# Fitting a minibinder to a Burkholderia type III secretion protein

A lone tyrosine stands out on the target, a type III secretion protein from Burkholderia. Its ring sits on a helix that continues through small side chains to a glutamate, and a helical minibinder of 93 residues lies against this surface.

Target sequence: MNLFATLMAGKPSKFEAALDRSGGLDALIRQLKDAEAAMRKQWEHRPDSQDRASVLRYAEAISCARVELERLKASE

Starting binder: MSREEEFEALLRERAGFGGTLAIVRLLAREAARVGVEPRLRRLQAIRKLVDENPGVRAEVDPEAVEALENVLDHLIITYEAAEERRERRRRGQ

Predicted complex (target, then binder):
Amino acid sequence: MNLFATLMAGKPSKFEAALDRSGGLDALIRQLKDAEAAMRKQWEHRPDSQDRASVLRYAEAISCARVELERLKASE
Amino acid sequence: MSREEEFEALLRERAGFGGTLAIVRLLAREAARVGVEPRLRRLQAIRKLVDENPGVRAEVDPEAVEALENVLDHLIITYEAAEERRERRRRGQ
């Protein structure tokens, strides 16, 4: 479901709710950093698992989102 | 009306989303300044990757997964809106 469909239904997303909290952007960045670190640790500790490539790709997805948020914060 | 303008209008109708509006304005300003098409394509590919790996999703903190998906969804729609506005201006419309 895309963001426009969610907003047209009138229900705020969890992202929007998190941003409205005090320090919300910083909190999201920290949450993504923590999740990224956890996924990379999992990738390191299970080198023979069948889902290892997917775990790394997920960590890279988190990193991409975090970097974009950090870049926008820095450009203020 | 551009996608960016539609998104901002919708957010203004929903009280309490001041922080979301600030993020949308920052993203739109950045997209207008430098163009964001390569980053949009990367974000779209990453979002598809997240959808295609549901088993790994169960191994991640559920709140972190929701944050990731919400961040990606907001970035993608904001960049899509900014690129549409930039393309319309380039065509003289």
């Amino acid at each position: 479901m895309n963001l426009f469909a969610t907003l047209m239904a009138g229900k705020p997303s969890k992202f929007e709710a998190a941003l409205d909290r005090s320090g919300g952007l910083d909190a999201l960045i920290r949450q993504l950093k923590d999740a990224e670190a956890a996924m990379r640790k999992q990738w390191e500790h299970r080198p023979d698992s069948q889902d290892r490539a997917s775990v790394l790709r997920y960590a890279e997805a988190i990193s991409c989102a975090r970097v974009e948020l950090e870049r926008l914060k820095a450009s203020e | 009306m551009s996608r960016e303008e539609e998104f901002e209008a919708l957010l203004r109708e929903r009280a309490g989303f001041g922080g979301t509006l600030a993020i949308v304005r920052l993203l739109a300003r950045e997209a207008a300044r430098v163009g964001v098409e390569p980053r949009l394509r990367r974000l779209q590919a990453i979002r598809k990757l997240v959808d295609e790996n549901p088993g790994v999703r169960a191994e991640v903190d559920p709140e972190a997964v929701e944050a990731l998906e919400n961040v990606l969804d907001h970035l993608i729609i904001t960049y899509e809106a900014a690129e549409e506005r930039r393309e319309r201006r380039r065509r003289g419309q």

Every structure and outcome here comes from computer prediction, and none was measured. Each mutant is built from and compared with the parent, the best design so far. Mutated positions always belong to the binder, and the residues they touch belong to the target.

## 1. Asparagine 53 to serine

The binder's Asn53 sits in a loop and hydrogen-bonds to target Ser54. It would seem that serine leaves predicted affinity higher, and this mutant becomes the parent. Ser53 rests against target Tyr58 instead, suggesting that a shorter side chain settles more easily beside the ring.

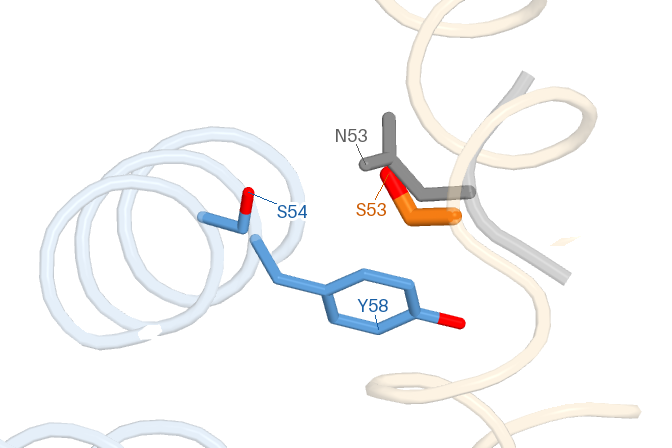
Asparagine 53 to serine near Ser54 and Tyr58, with the old side chain gray, the new one orange and target residues blue. Only one of the repeated predictions is pictured each time, with dashes for its possible hydrogen bonds; the text goes by what most predictions agree on, which may be fewer bonds.

## 2. Arginine 42 to phenylalanine

Arg42, on the binder's third helix, touches target Cys64. The predicted call is sharply reduced binding, so the parent stays. No reliable complex emerges. A rigid ring may fit poorly where a flexible, charged chain can bend toward water.

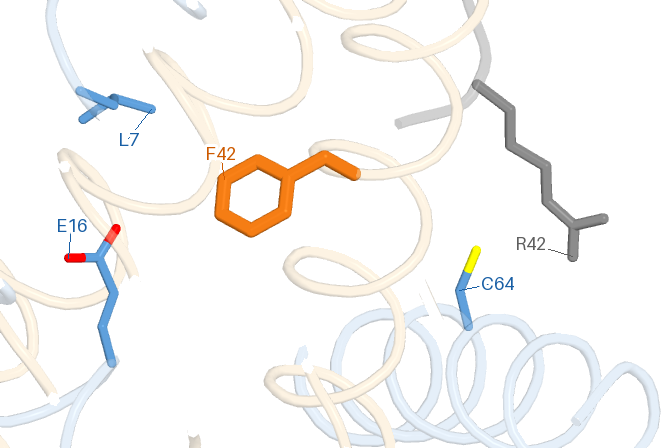
Arginine 42 to phenylalanine on the parent's pose, with target Leu7, Glu16 and Cys64.

## 3. Tyrosine 79 to glutamine

Tyr79, on the binder's fifth helix, hydrogen-bonds to target Glu68. For predicted binding, glutamine is very harmful, and it is dropped. The binder has no convincing placement. Glutamine can also donate a hydrogen bond, but probably lacks the reach of tyrosine.

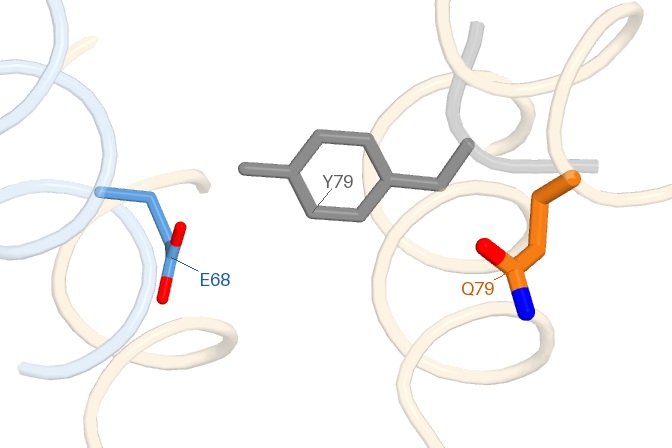
Tyrosine 79 to glutamine on the parent's pose, with target Glu68.

## 4. Leucine 75 to arginine

One turn away, binder Leu75 lies against the same Glu68. Arginine would seem to leave modelled affinity far lower, and the parent stands. Although a salt bridge looks possible, no dependable pose forms. Perhaps the position needs nonpolar contact with the glutamate's carbon stem.

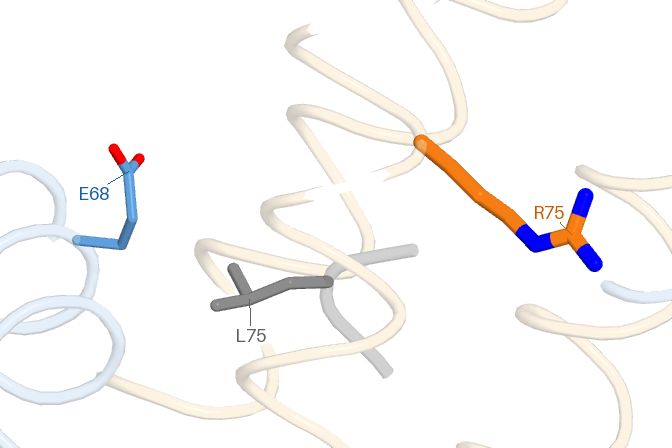
Leucine 75 to arginine on the parent's pose, with target Glu68.

## 5. Positions 15, 46, 65 and 71

This mutant combines alanine 15 to tryptophan, isoleucine 46 to methionine, valine 65 to leucine and valine 71 to glycine. Ala15 and Val65 graze target Asp20 and Tyr58, respectively. Ile46 meets Ala61 and Cys64, while Val71 nestles among Phe15, Leu28, Ala65 and Leu69.

The prediction is much weaker binding, with no trustworthy pose, and the set is discarded. Glycine could empty a hydrophobic patch and loosen the fifth helix, but no mutation can be singled out.

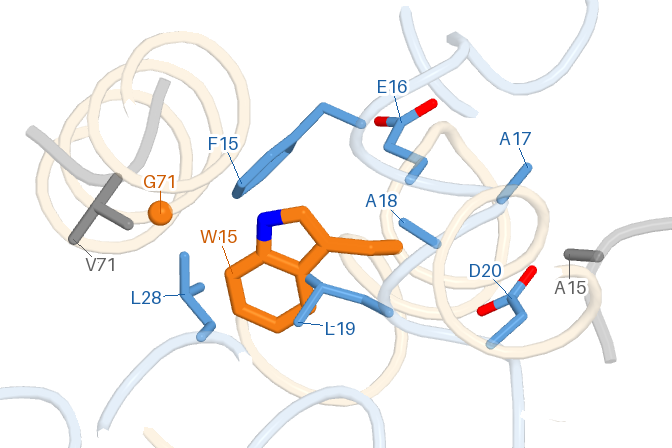
Valine 71 to glycine and alanine 15 to tryptophan on the parent's pose, with target Phe15, Asp20 and Leu28.

## 6. Positions 19, 20, 50 and 56

The mutations are glycine 19 to alanine, threonine 20 to leucine, valine 50 to isoleucine and valine 56 to phenylalanine. In a binder loop, Gly19 skims target Leu19 and Asp20, and Thr20 hydrogen-bonds to Asp20 and the Glu16 backbone. Both valines touch target Tyr58.

For computed binding, the combination is severely harmful and is set aside. The pose is unresolved. All four side chains grow, so crowding is a plausible cause.

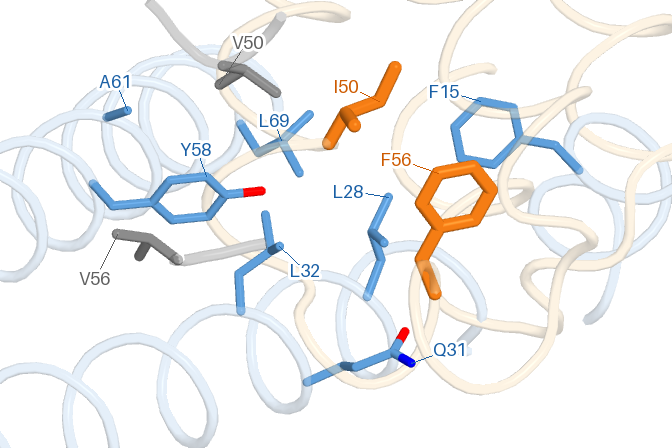
Valine 56 to phenylalanine and valine 50 to isoleucine on the parent's pose, with target residues including Tyr58 and Ala61.

## 7. Positions 14, 50, 72 and 75

Arginine 14 to histidine joins valine 50 to tryptophan, leucine 72 to isoleucine and leucine 75 to arginine. Arg14 contacts target Gly10 and Pro12, Val50 meets Tyr58, Leu72 brushes Ala65, and Leu75 lies on Glu68.

It would seem that these leave predicted affinity far lower, and none is kept. No credible complex appears. Arginine at 75 is damaging alone, so this says little about the other three.

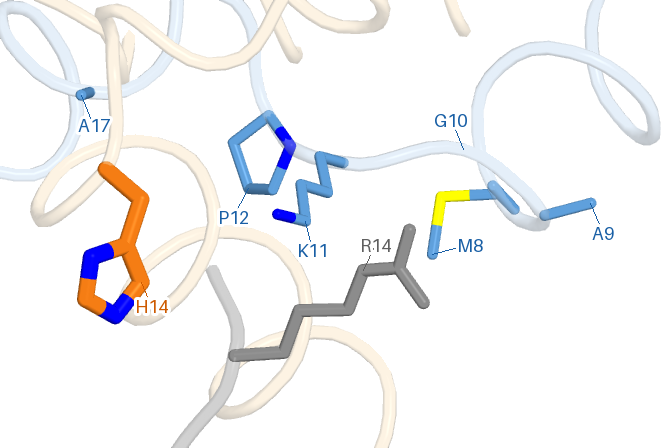
Arginine 14 to histidine on the parent's pose, with target Gly10, Lys11 and Pro12.

## 8. Valine 56 to isoleucine

Val56, on the binder's fourth helix, fits against target Ser54, Val55 and Tyr58. The predicted call is reduced binding, so valine stays. Isoleucine keeps those contacts and also reaches target Asp51. Nonpolar bulk beside a carboxylate may cost more than the extra contact earns.

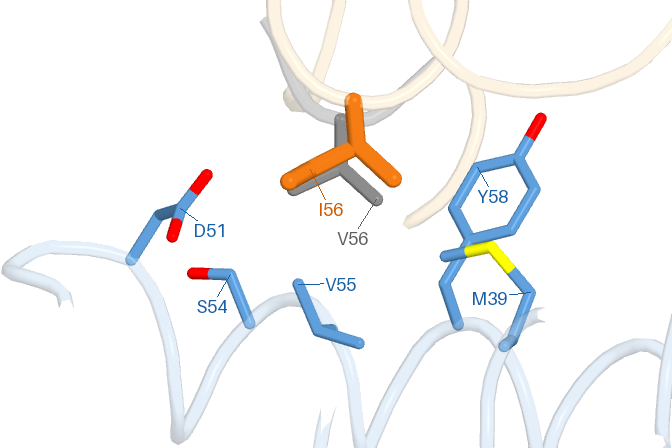
Valine 56 to isoleucine, with target Asp51, Ser54, Val55 and Tyr58.

## 9. Positions 26, 27, 53 and 63

This mutant carries leucine 26 to phenylalanine, leucine 27 to glutamate, serine 53 to asparagine and glutamate 63 to aspartate. Both leucines, on the second helix, touch target Leu72. Ser53 meets Tyr58, and the backbone of Glu63 hydrogen-bonds to Gln31.

For modelled binding, the set is about neutral, and the parent remains. Phe26 touches target Leu72 and Ser75, Glu27 has no lasting partner, and Asn53 regains Ser54. Asp63 keeps the backbone bond, which needs no particular side chain. Gains and losses may cancel.

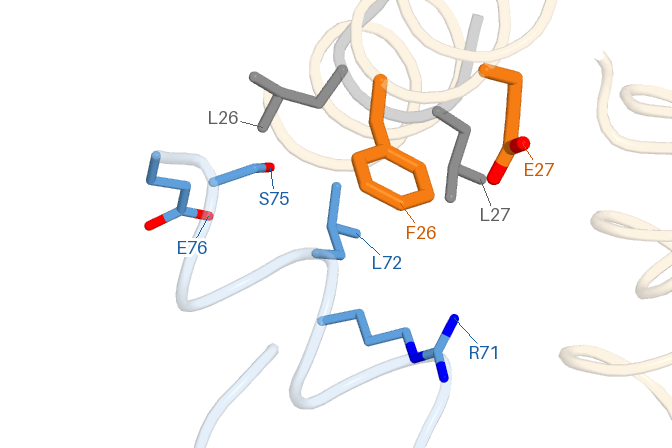
Leucine 26 to phenylalanine and leucine 27 to glutamate, with target Leu72, Ser75 and Glu76.

## 10. Isoleucine 46 to alanine

Ile46, on the third helix, faces the target's small Ala61 and Cys64. Alanine would seem to leave predicted affinity far higher, and this mutant becomes the parent.

Ala46 keeps both contacts. Binder Leu43 now reaches target Cys64 and Glu68, and binder Arg39 meets target Arg71, although binder Arg42 and Glu59 each lose a contact. Removing bulk probably lets the helices sit closer.

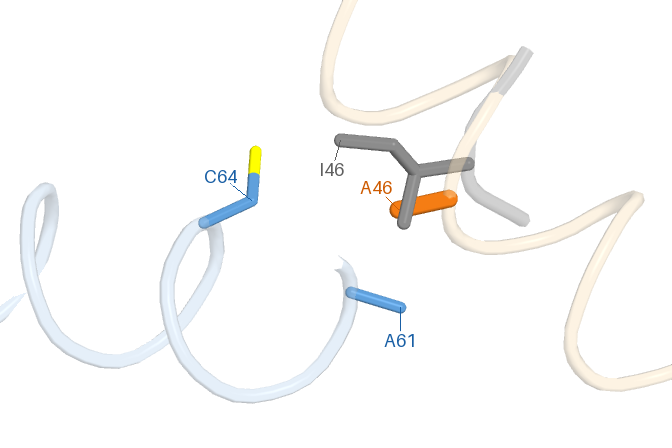
Isoleucine 46 to alanine, with target Ala61 and Cys64.

## 11. Leucine 68 to isoleucine

Binder Leu68, on the fifth helix, spans target Tyr58 and Ile62. The prediction is weaker binding, and leucine is retained. Ile68 loses Tyr58 and the pose shifts. Branching nearer the backbone apparently gives a shape less able to reach the ring.

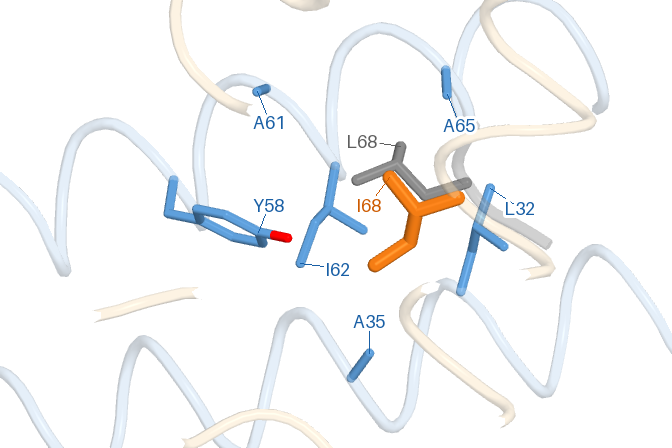
Leucine 68 to isoleucine, with target Tyr58 and Ile62.

## 12. Arginine 14 to tryptophan

Arg14, on the first helix, hydrogen-bonds to the target's Gly10 backbone, touches Pro12 and forms a salt bridge with Glu16. For predicted binding, tryptophan is harmful, and it is dropped. It lies on target Leu7 instead, which probably fails to repay the lost polar interactions.

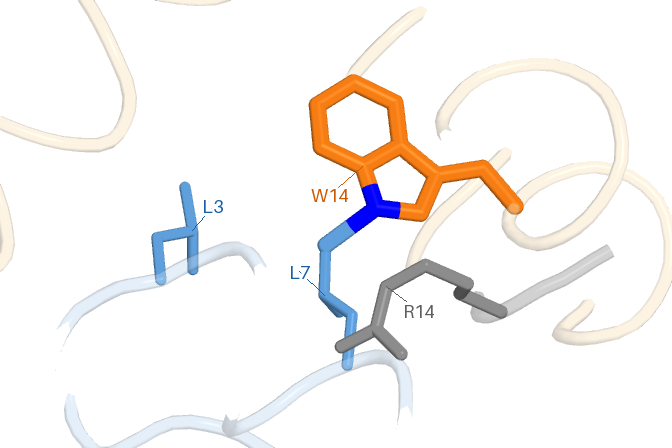
Arginine 14 to tryptophan, with the parent laid onto the mutant's pose beside target Leu3 and Leu7.

## 13. Positions 13, 20, 27 and 49

The mutations are glutamate 13 to lysine, threonine 20 to asparagine, leucine 27 to alanine and leucine 49 to valine. Glu13 has no regular partner, Thr20 hydrogen-bonds to target Asp20, Leu27 meets Leu72, and Leu49 touches Arg57 and Tyr58.

It would seem that they leave computed affinity higher, and all four pass to the new parent. Val49 touches target Arg57 and Ala61, Ala27 only grazes Leu72, and Lys13 and Asn20 hold no stable contact. Binder Leu21 and Ile23 both gain target Phe15. Smaller side chains may let this region resettle, though the credit belongs to the set.

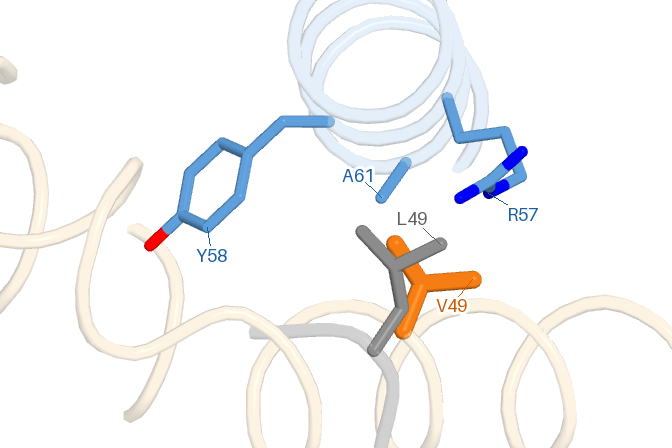
Leucine 49 to valine, with target Arg57, Tyr58 and Ala61.

## 14. Alanine 64 to valine

Binder Ala64, on the fifth helix, lightly brushes target Gln31, Leu32 and Ala35. The predicted call is essentially unchanged binding, so alanine stays. Val64 sits more firmly on Ala35, but contacts elsewhere come and go, perhaps offsetting any benefit.

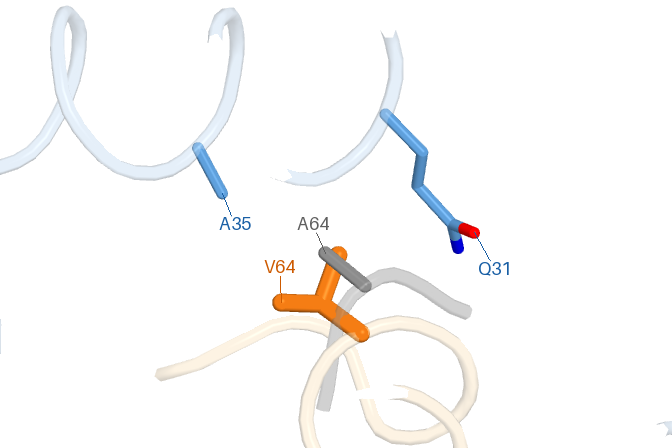
Alanine 64 to valine, with target Gln31 and Ala35.

## 15. Positions 23, 57, 71 and 74

Isoleucine 23 to aspartate accompanies arginine 57 to methionine, valine 71 to arginine and histidine 74 to isoleucine. Binder Ile23, Val71 and His74 surround target Phe15, while binder Arg57 touches target Tyr58.

For expected binding, the set is very harmful and is discarded. The binder's placement is uncertain. Two charges entering a hydrophobic patch are a likely cause, though neither is tested alone.

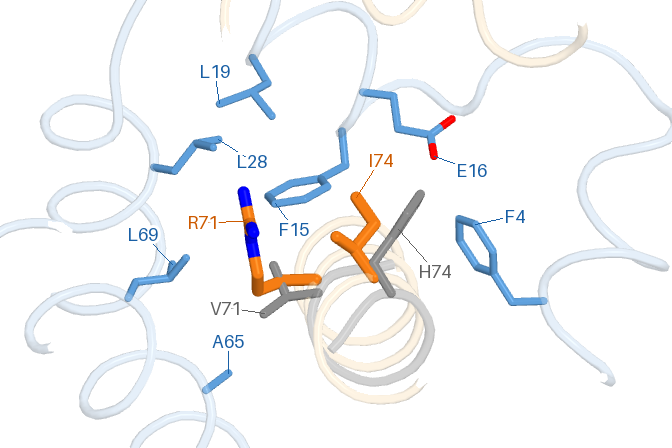
Valine 71 to arginine and histidine 74 to isoleucine, with target Phe15, Leu28 and Leu69.

## 16. Valine 71 to asparagine

Binder Val71 contacts target Phe15, Leu28 and Leu69. Asparagine would seem to leave predicted affinity lower, and the parent stands. Asn71 gains a hydrogen bond to the target's Ala65 backbone but loses Leu28. One bond probably cannot pay for burying an amide among oily side chains.

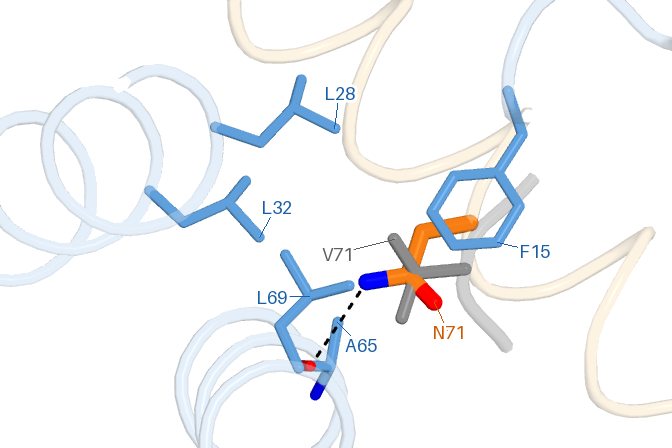
Valine 71 to asparagine, with target Phe15, Leu28, Ala65 and Leu69.

## 17. Positions 18, 21, 26 and 59

This mutant combines glycine 18 to serine, leucine 21 to tyrosine, leucine 26 to isoleucine and glutamate 59 to asparagine. Gly18 skims target Glu16, and Leu21 covers Phe15, Glu16 and Leu19. Leu26 meets Leu72 and Glu76, while Glu59 hydrogen-bonds to Gln42.

The prediction is reduced binding, and none is kept. Ser18 grazes target Asp20, Ile26 keeps its partners, and Asn59 touches Gln42 without the bond. Tyr21 trades Phe15 and Leu19 for Pro12, so lost hydrophobic cover may contribute.

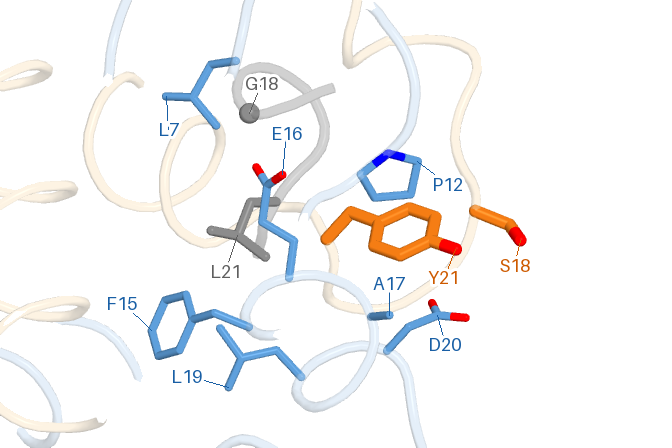
Leucine 21 to tyrosine and glycine 18 to serine, with target Pro12, Phe15, Glu16 and Asp20.

## 18. Positions 16, 17, 46 and 50

The mutations are glycine 16 to proline, phenylalanine 17 to glycine, alanine 46 to isoleucine and valine 50 to alanine. Loop residues Gly16 and Phe17 lie by target Leu7 and Gly10. Ala46 faces Ala61 and Cys64, and Val50 meets Tyr58.

For modelled binding, the set is severely harmful and is dropped. Positions 46 and 50 keep their partners, but both loop residues disengage, and binder Leu21 and Ile23 lose target Phe15. Restored bulk at 46 probably contributes, given mutant 10, and the altered loop may add to it.

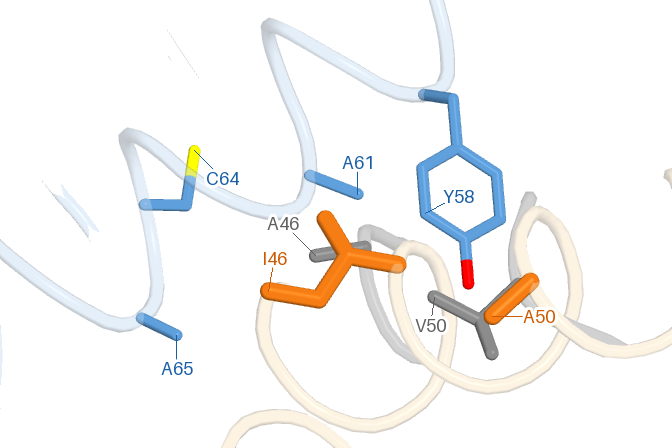
Alanine 46 to isoleucine and valine 50 to alanine, with target Tyr58, Ala61 and Cys64.

## 19. Glutamate 59 to leucine

Glu59, on the fourth helix, hydrogen-bonds to target Gln42 but sits near the similarly charged Asp51. It would seem that leucine leaves predicted affinity about where it was, and the parent stays. Leu59 makes only glancing contacts. Relief from repulsion may balance the lost bond.

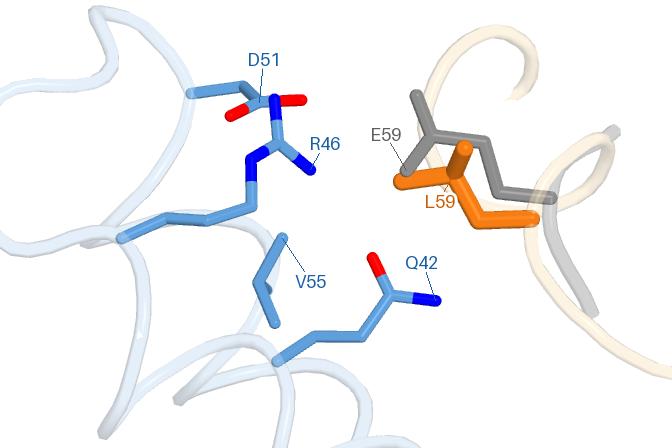
Glutamate 59 to leucine, with target Gln42, Arg46, Asp51 and Val55.

## What the target wants from a binder

The best design is mutant 13, predicted to bind far better than the start, with a confidently modelled interface. It carries asparagine 53 to serine, isoleucine 46 to alanine, glutamate 13 to lysine, threonine 20 to asparagine, leucine 27 to alanine and leucine 49 to valine.

Final binder: MSREEEFEALLRKRAGFGGNLAIVRLAAREAARVGVEPRLRRLQAARKVVDESPGVRAEVDPEAVEALENVLDHLIITYEAAEERRERRRRGQ

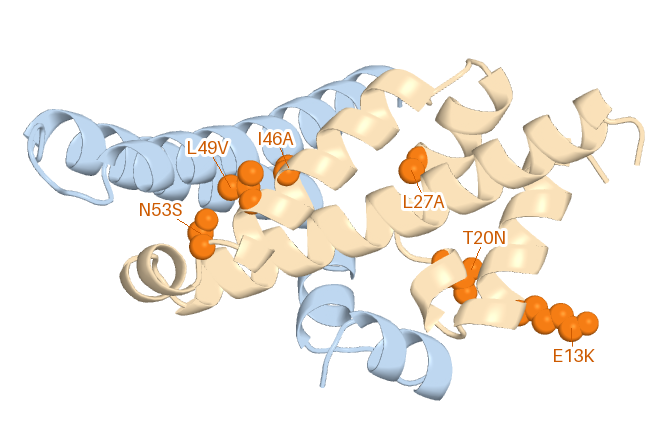
The final complex, with the target pale blue, the binder pale orange and side chains that differ from the start as orange spheres.

The predictions favor close packing around two target rings. Tyr58 is enclosed by binder Val50, Ser53, Val56, Val60 and Leu68, and even a change to isoleucine at 56 or 68 is unfavorable. The Phe15 patch is covered by binder Leu21, Ile23 and Val71, with the clearest evidence for a nonpolar side chain at 71.

Opposite target Ala61 and Cys64, the predictions favor a small residue at binder position 46. At target Glu68, they favor the binder's nonpolar Leu75 and the long hydrogen-bond donor Tyr79. They disfavor aromatic replacements for binder Arg14 and Arg42, bulk at 46, polarity at 71 and a positive charge at 75.